# Mutating a nanobody against a Thermodesulfobium DUF503 domain-containing protein

Our target was a DUF503 domain-containing protein from Thermodesulfobium.

Target sequence: MIRTCLIEFELYFPYIVSIKEHRKIMQAIISNIKKQNISVLEILNKNIRSSTLYLSAVKENEVDIHRLYDYYINFFLDRPDIRLISYNIEIY

Starting nanobody, numbered sequentially along the chain: QVQLQESGGGLVQAGGSLRLSCAASGSTVGINIATWYRQAPGKQREWVATMYANGDTIYASSVEGRFTLSRDNAKNTVYLQMNSLKPEDTAVYYCNLILGVTRYWGQGTQVTVSS

A model of the two together, with the target as the first chain:
């Protein structure tokens, strides 16, 4: 069954000292997400050390949605430059 | 269904301490990430502290050195020990737990610090 999702990641950047550093990190990540045919939007917070990242995709089934979710959860958990504070998914 | 119960809030004088608890019921999986947020009246919700499954913790600069996260896995409960409380710590504190891959929110508990 064709499924869509909205994934939310709340991100913290413990080591940056400028918005330029924040943008450098996230531009690379966002570019790579876009190459995977995934819609992505970053919402910047007043605090330059935090942001919320939204991903959305269409997949052939719910299993592929969960695989995508697990991949990016681990991607953010494994990075030394970003701390994953919270995450959520809605599947439609 | 999983539900989170927060407790431990209340009224305390400046310099005092409180311990907030966040207990998850109905879960067969452990806590992957535990996060506390707070929201003062008229302000946006702010991140306070996060604890990971491996025990690592990170704190907002405004609370570092005064607040400590801990957990009791047998009770599926996370604690926020708040020491040296200041009037600016006054807020509703919200627990956010990731159990497996699912996010759950507590109802919020009021902390009021009087000078």
């Amino acid at each position: 069954m064709i499924r869509t999702c909205l994934i939310e990641f709340e991100l913290y950047f413990p080591y940056i000292v400028s918005i330029k550093e924040h943008r450098k990190i996230m531009q690379a990540i966002i570019s790579n997400i876009k190459k995977q045919n995934i819609s992505v939007l970053e919402i910047l917070n007043k605090n330059i050390r935090s942001s919320t990242l939204y991903l959305s995709a269409v997949k052939e089934n719910e299993v592929d949605i969960h695989r995508l979710y697990d991949y990016y959860i681990n991607f953010f958990l494994d990075r030394p430059d970003i701390r994953l504070i919270s995450y959520n998914i809605e599947i439609y | 269904q999983v539900q989170l119960q927060e407790s431990g809030g209340g009224l305390v004088q400046a310099g005092g301490s409180l311990r907030l608890s966040c207990a998850a019921s109905g879960s067969t999986v452990g806590i992957n990430i535990a996060t506390w947020y707070r929201q003062a009246p008229g302000k946006q919700r702010e991140w306070v502290a996060t604890m990971y499954a491996n025990g690592d913790t990170i704190y907002a600069s405004s609370v570092e050195g005064r607040f400590t996260l801990s957990r009791d896995n047998a009770k599926n409960t996370v604690y926020l020990q708040m020491n040296s409380l200041k009037p600016e710590d006054t807020a509703v504190y919200y627990c956010n737990l990731i159990l497996g891959v699912t996010r759950y929110w507590g109802q919020g508990t009021q902390v009021t610090v009087s000078s």

Every structure and binding effect here was computed, not measured.

## A34G, D56A and V101N

With A34G, D56A and V101N, the nanobody was predicted to bind far less strongly than the starting design. No reliable complex emerged. Its Ala34 had made no steady contact, while Asp56 and Val101 had only grazed the target, so the contacts left this loss unexplained.

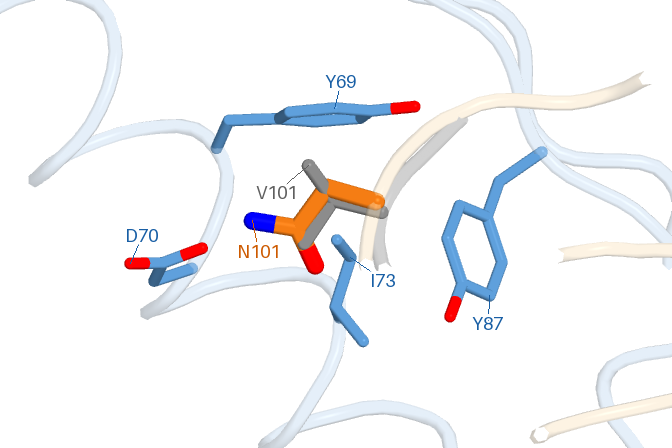
V101N overlaid on the earlier pose near target Tyr69 and Tyr87, with the old side chain gray, the new orange and target residues blue. In every panel, a dashed line is a polar contact in that particular model; a bond that most other predictions lack is treated as absent in the text.

## G100K, V101A and R103S

The predicted affinity of the G100K, V101A and R103S variant came out far behind the starting design's. Its placement was uncertain. Binder Arg103 had formed a salt bridge with target Glu8 and packed against Asn88, and a short, neutral serine presumably could not replace it.

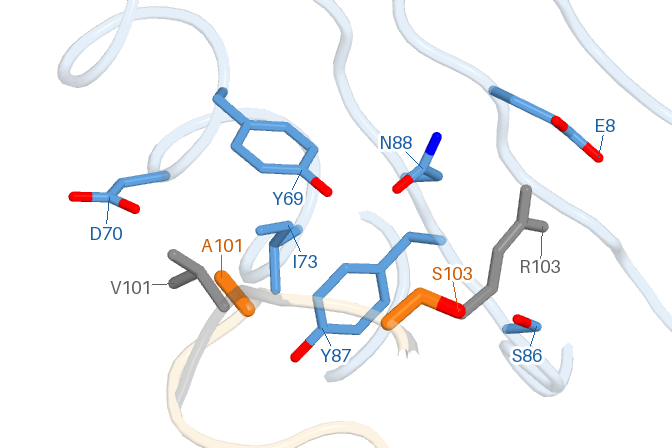
R103S and V101A on the earlier pose, near target Glu8, Tyr69 and Asn88.

## T35S, V101S and R103F

The T35S, V101S and R103F variant was probably a much weaker binder than the starting design, by our calculations. It never docked convincingly. Phenylalanine offered target Glu8 no opposite charge, and serine lacked the methyl of binder Thr35, which had packed against target Ile85 and hydrogen-bonded to its backbone.

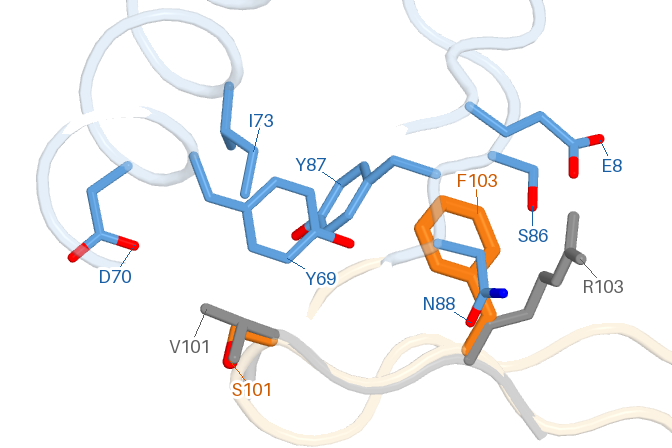
R103F and V101S on the earlier pose, near target Glu8, Tyr69 and Asn88.

## T50S, N96Y and R103L

Our calculations indicated that T50S, N96Y and R103L strongly disfavored complex formation relative to the starting design. Again the partner for target Glu8 was gone. A bulky tyrosine may also have fitted poorly where binder Asn96 had hydrogen-bonded to target Ser86, though we had no dependable structure to check.

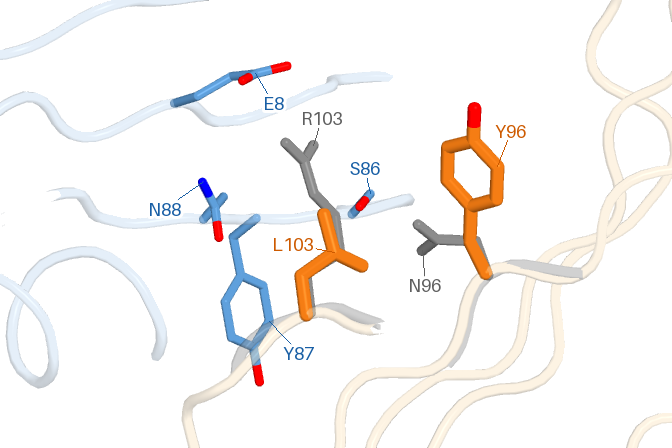
R103L and N96Y on the earlier pose, near target Glu8 and Ser86.

## N32F, I58Q and V101M

Predicted affinity after N32F, I58Q and V101M stood far below that of the starting design. The binding mode was unresolved. Binder Ile58 had rested against target Arg83, perhaps a poor setting for polar glutamine, while the other two mutations enlarged side chains near target Tyr87.

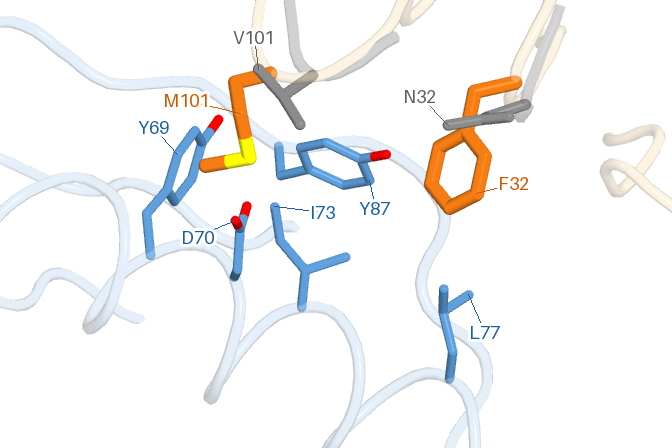
V101M and N32F on the earlier pose, near target Tyr69, Leu77 and Tyr87.

## D56Y, I98Y and R103T

In modelled binding, D56Y, I98Y and R103T made the nanobody markedly inferior to the starting design. No trustworthy arrangement appeared. Tyrosine may have been too large where binder Ile98 had met target Tyr87, and threonine could not form the salt bridge to target Glu8.

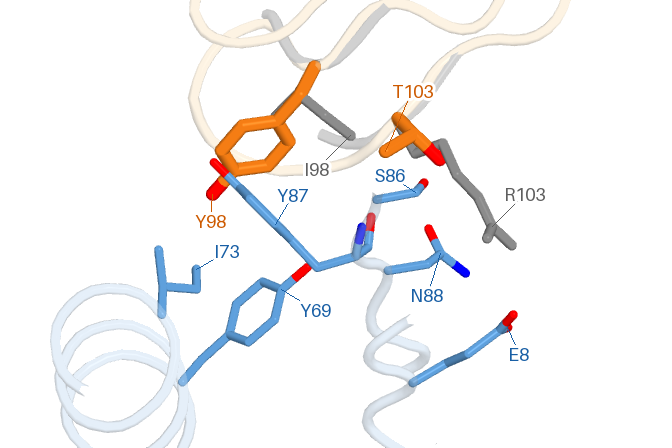
I98Y and R103T on the earlier pose, near target Glu8 and Tyr87.

## T50I, V101R and T102Y

Given T50I, V101R and T102Y, the nanobody was predicted to bind more strongly, and this became the best design so far. Binder Val101 had merely brushed target Tyr69 and Tyr87. Arginine engaged the target's helix, packing against His66 and Tyr69, hydrogen-bonding to both (to Tyr69 through backbone) and forming a salt bridge with Asp70. Its long, positively charged side chain seemed well suited to that aromatic and acidic patch.

Binder Ile50 now packed on target Ile85, which threonine had scarcely reached, and binder Tyr102 found a new contact with target Ile89. All three added contacts, so we could not credit any one alone.

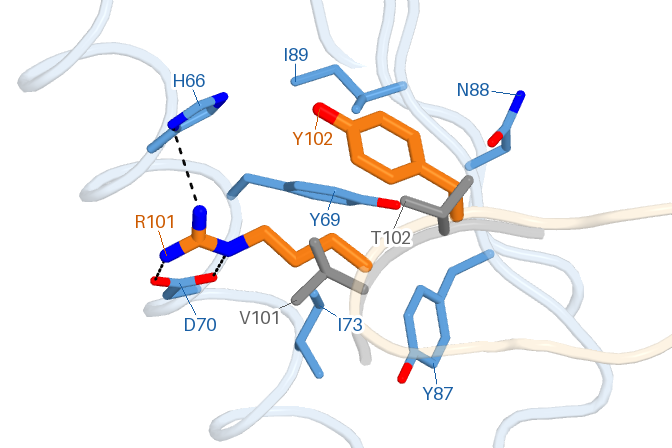
V101R and T102Y with target His66, Tyr69, Asp70 and Ile89.

## D56N, I98L and Y102A

For D56N, I98L and Y102A, computed affinity came out well behind the best design so far. The model could not place this variant securely. Alanine gave up the ring that had lain against target Ile89, and leucine shifted the branch point of the side chain facing target Ser86 and Tyr87.

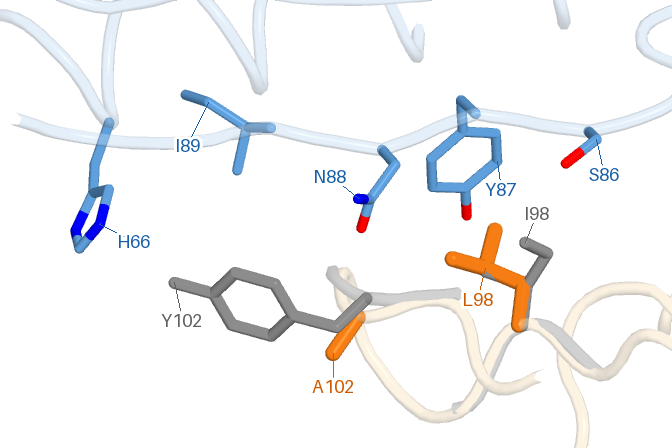
I98L and Y102A on the earlier pose, near target Ser86, Tyr87 and Ile89.

## N96G, I98L and G100F

Versus the best design so far, the N96G, I98L and G100F variant was predicted to be much the weaker binder. Its docking was ambiguous. Glycine removed the side chain that had bonded to target Ser86, leucine recurred at binder position 98, and phenylalanine may have crowded target Tyr87.

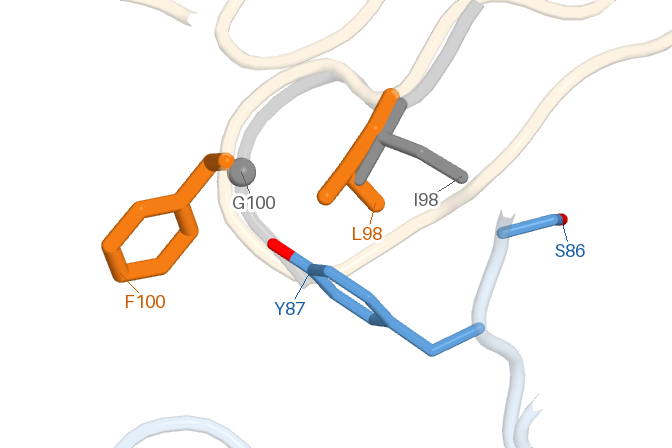
I98L and G100F on the earlier pose, near target Ser86 and Tyr87.

## Y52V, I98M and Y102N

The calculations indicated that Y52V, I98M and Y102N greatly disfavored binding relative to the best design so far. This time we could inspect the losses. Binder Val52 still touched target Arg83 but lacked tyrosine's hydrogen bond to the Leu84 backbone. Binder Met98 kept target Tyr87 but lost Ser86, and binder Asn102 held no steady contact.

Notice that unchanged residues suffered too: binder Thr35 lost its bond to target Ile85, and binder Tyr37 let go of target Glu10. That suggested a wider shift of the interface.

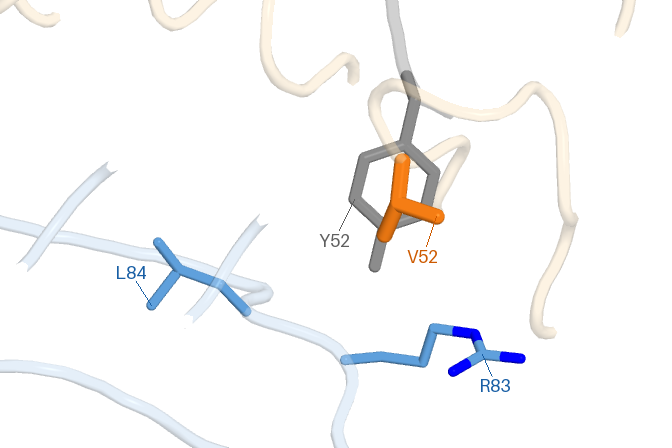
Y52V beside target Arg83 and Leu84.

## T35K, N96F and R101H

After T35K, N96F and R101H, expected affinity stood far below that of the best design so far. No credible complex formed. Histidine, shorter and mostly neutral, was unlikely to preserve the salt bridge to target Asp70, and the other two mutations put large side chains beside target Ile85 and Ser86.

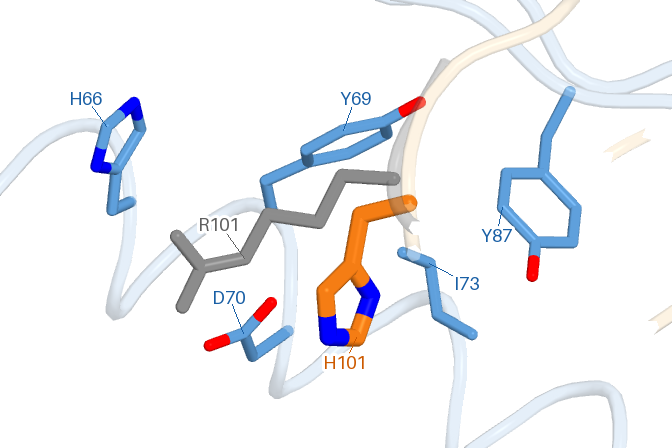
R101H on the earlier pose, near target His66, Tyr69 and Asp70.

## T35I, N96R and R103L

T35I, N96R and R103L presumably made the binder far inferior to the best design so far in predicted binding. Its orientation remained in doubt. Isoleucine had no hydroxyl for the target's Ile85 backbone, and the new arginine evidently did not compensate for removing the one paired with target Glu8.

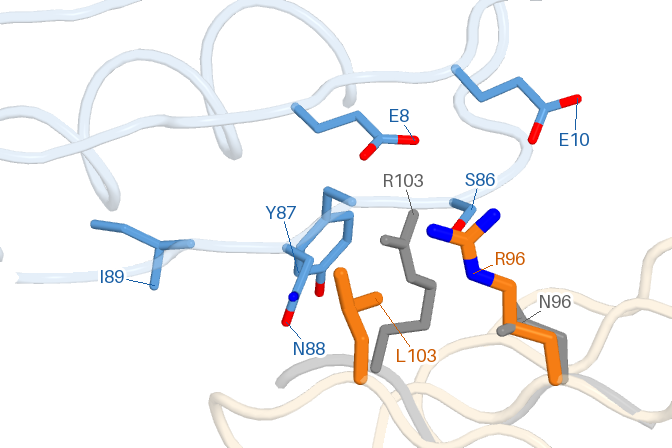
R103L and N96R on the earlier pose, near target Glu8, Glu10 and Ser86.

## I33G, N96Q and I98W

With I33G, N96Q and I98W, the nanobody was expected to bind much less strongly than the best design so far. We obtained no reliable geometry. Glycine erased binder Ile33's packing against target Leu84 and Tyr87, while glutamine and tryptophan may have overfilled the space by target Ser86.

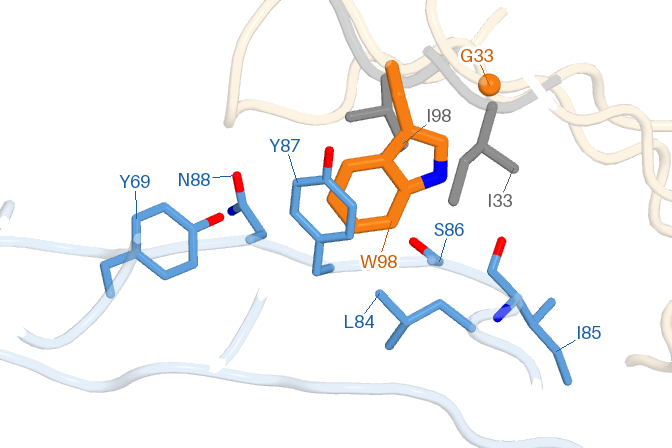
I98W and I33G on the earlier pose, near target Leu84, Ser86 and Tyr87.

## I58L, I98V and Y102R

The predicted affinity of the I58L, I98V and Y102R variant came out ahead, making it the new best design so far. Binder Leu58 retained isoleucine's contacts with target Tyr12 and Arg83. Binder Val98 lost target Ser86 but kept Tyr87, and like isoleucine it branches close to the backbone, a shape this site seemed to prefer. Binder Arg102 traded packing on target Ile89 for a salt bridge with Glu90, one plausible source of the gain.

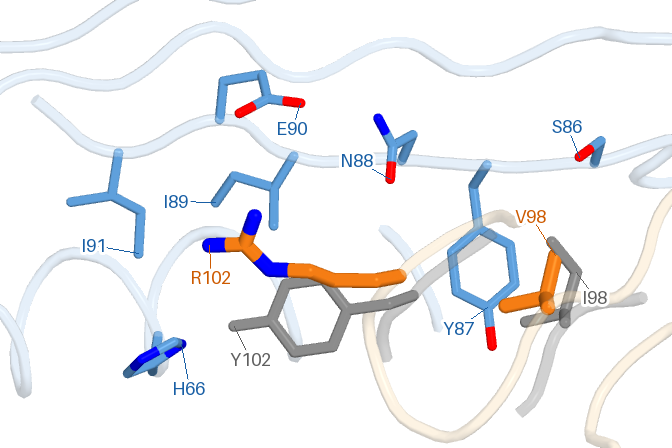
Y102R and I98V with target Tyr87, Ile89 and Glu90.

## I50T, V98L and R101N

Versus the best design so far, the I50T, V98L and R101N variant was computed to be far weaker. It found no convincing position. Threonine offered less nonpolar surface to target Ile85, asparagine had no charge for target Asp70, and leucine again faced target Tyr87.

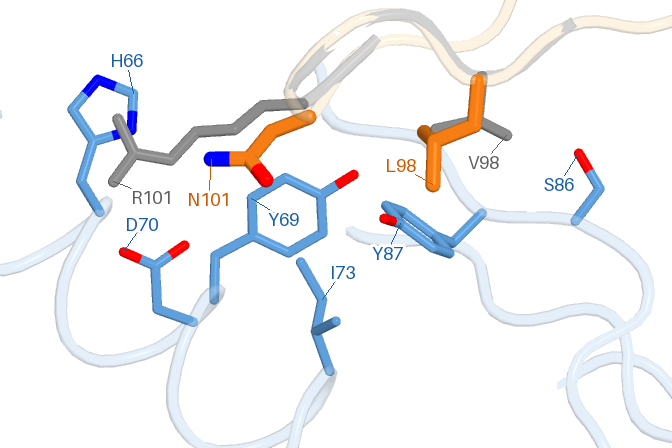
R101N and V98L on the earlier pose, near target Tyr69, Asp70 and Tyr87.

## N32M, N96V and R102Y

Our calculations indicated that N32M, N96V and R102Y favored complex formation, and this variant took over as the best design so far. Binder Met32 gave up the hydrogen bond that asparagine had by then formed with target Tyr87, and only skimmed Leu77 and Tyr87. Binder Val96 made no steady contact, while binder Tyr102 exchanged the salt bridge with target Glu90 for packing on Ile89.

So why the gain? The direct contacts did not explain it. However, binder Tyr52 regained packing on target Leu84, and binder Arg103 picked up a hydrogen bond to target Ser86, perhaps replacing that of Asn96.

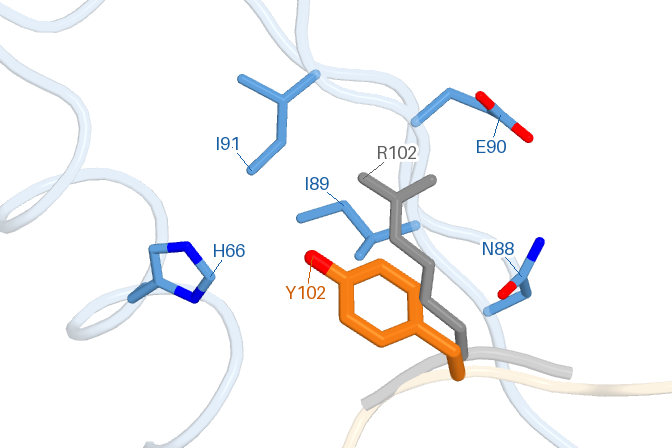
R102Y with target Ile89 and Glu90.

## T35I, R101L and Y102L

Predicted affinity after T35I, R101L and Y102L stood well below that of the best design so far. The complex was poorly defined. These nonpolar side chains could supply neither binder Thr35's hydrogen bond to target Ile85 nor binder Arg101's salt bridge to target Asp70.

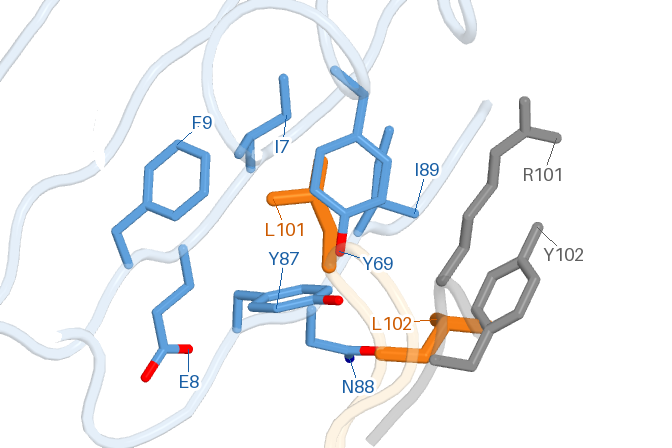
R101L and Y102L on the earlier pose, near target Tyr69 and Ile89.

## T35I, Y52N and R101I

In modelled binding, T35I, Y52N and R101I left the nanobody far inferior to the best design so far. Its placement was unreliable. The same two polar interactions were forfeited, and asparagine probably lacked the reach of binder Tyr52 across target Arg83 and Leu84.

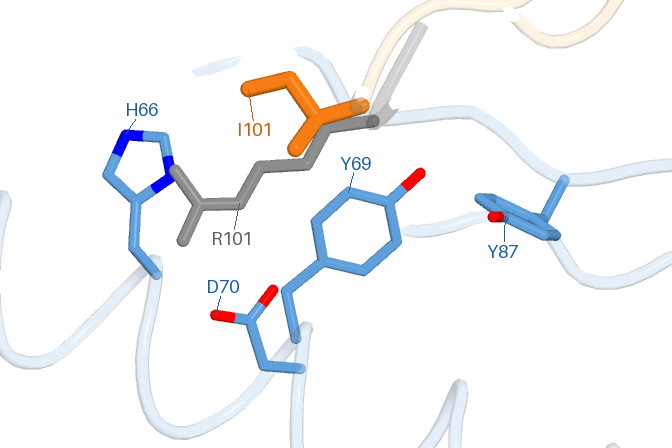
R101I on the earlier pose, near target His66, Tyr69 and Asp70.

## What this target wants from a binder

The best design overall carried N32M, T50I, I58L, N96V, I98V, V101R and T102Y. It was predicted to bind far better than the start, with a confidently modelled interface.

Its sequence: QVQLQESGGGLVQAGGSLRLSCAASGSTVGIMIATWYRQAPGKQREWVAIMYANGDTLYASSVEGRFTLSRDNAKNTVYLQMNSLKPEDTAVYYCVLVLGRYRYWGQGTQVTVSS

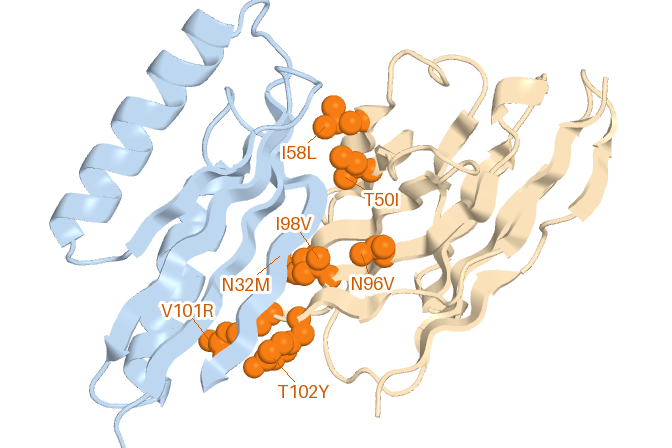
The whole final complex, with the target pale blue, the binder pale orange and the mutated side chains as orange spheres.

The predictions favored two arginines in the binder's CDR3: Arg101 against the target's helical His66, Tyr69 and Asp70, and Arg103 against its Glu8, Ser86 and Asn88. Between them, tyrosine or arginine could serve at position 102.

Along the target strand from Arg83 to Tyr87, they favored nonpolar packing from binder Ile33, Ile50, Leu58 and Val98, with Thr35 and Tyr52 hydrogen-bonding to the target backbone. The binder's framework contributed as well, with Tyr37 bonding to target Glu10 and Trp47 packing on target Tyr12 and Ile85.

They argued against replacing binder Thr35, Tyr52, Arg101 or Arg103, against bulk at position 96, and against leucine, methionine or aromatics at position 98, where isoleucine and valine fitted. Because mutations always came in threes, each of these preferences remains an inference.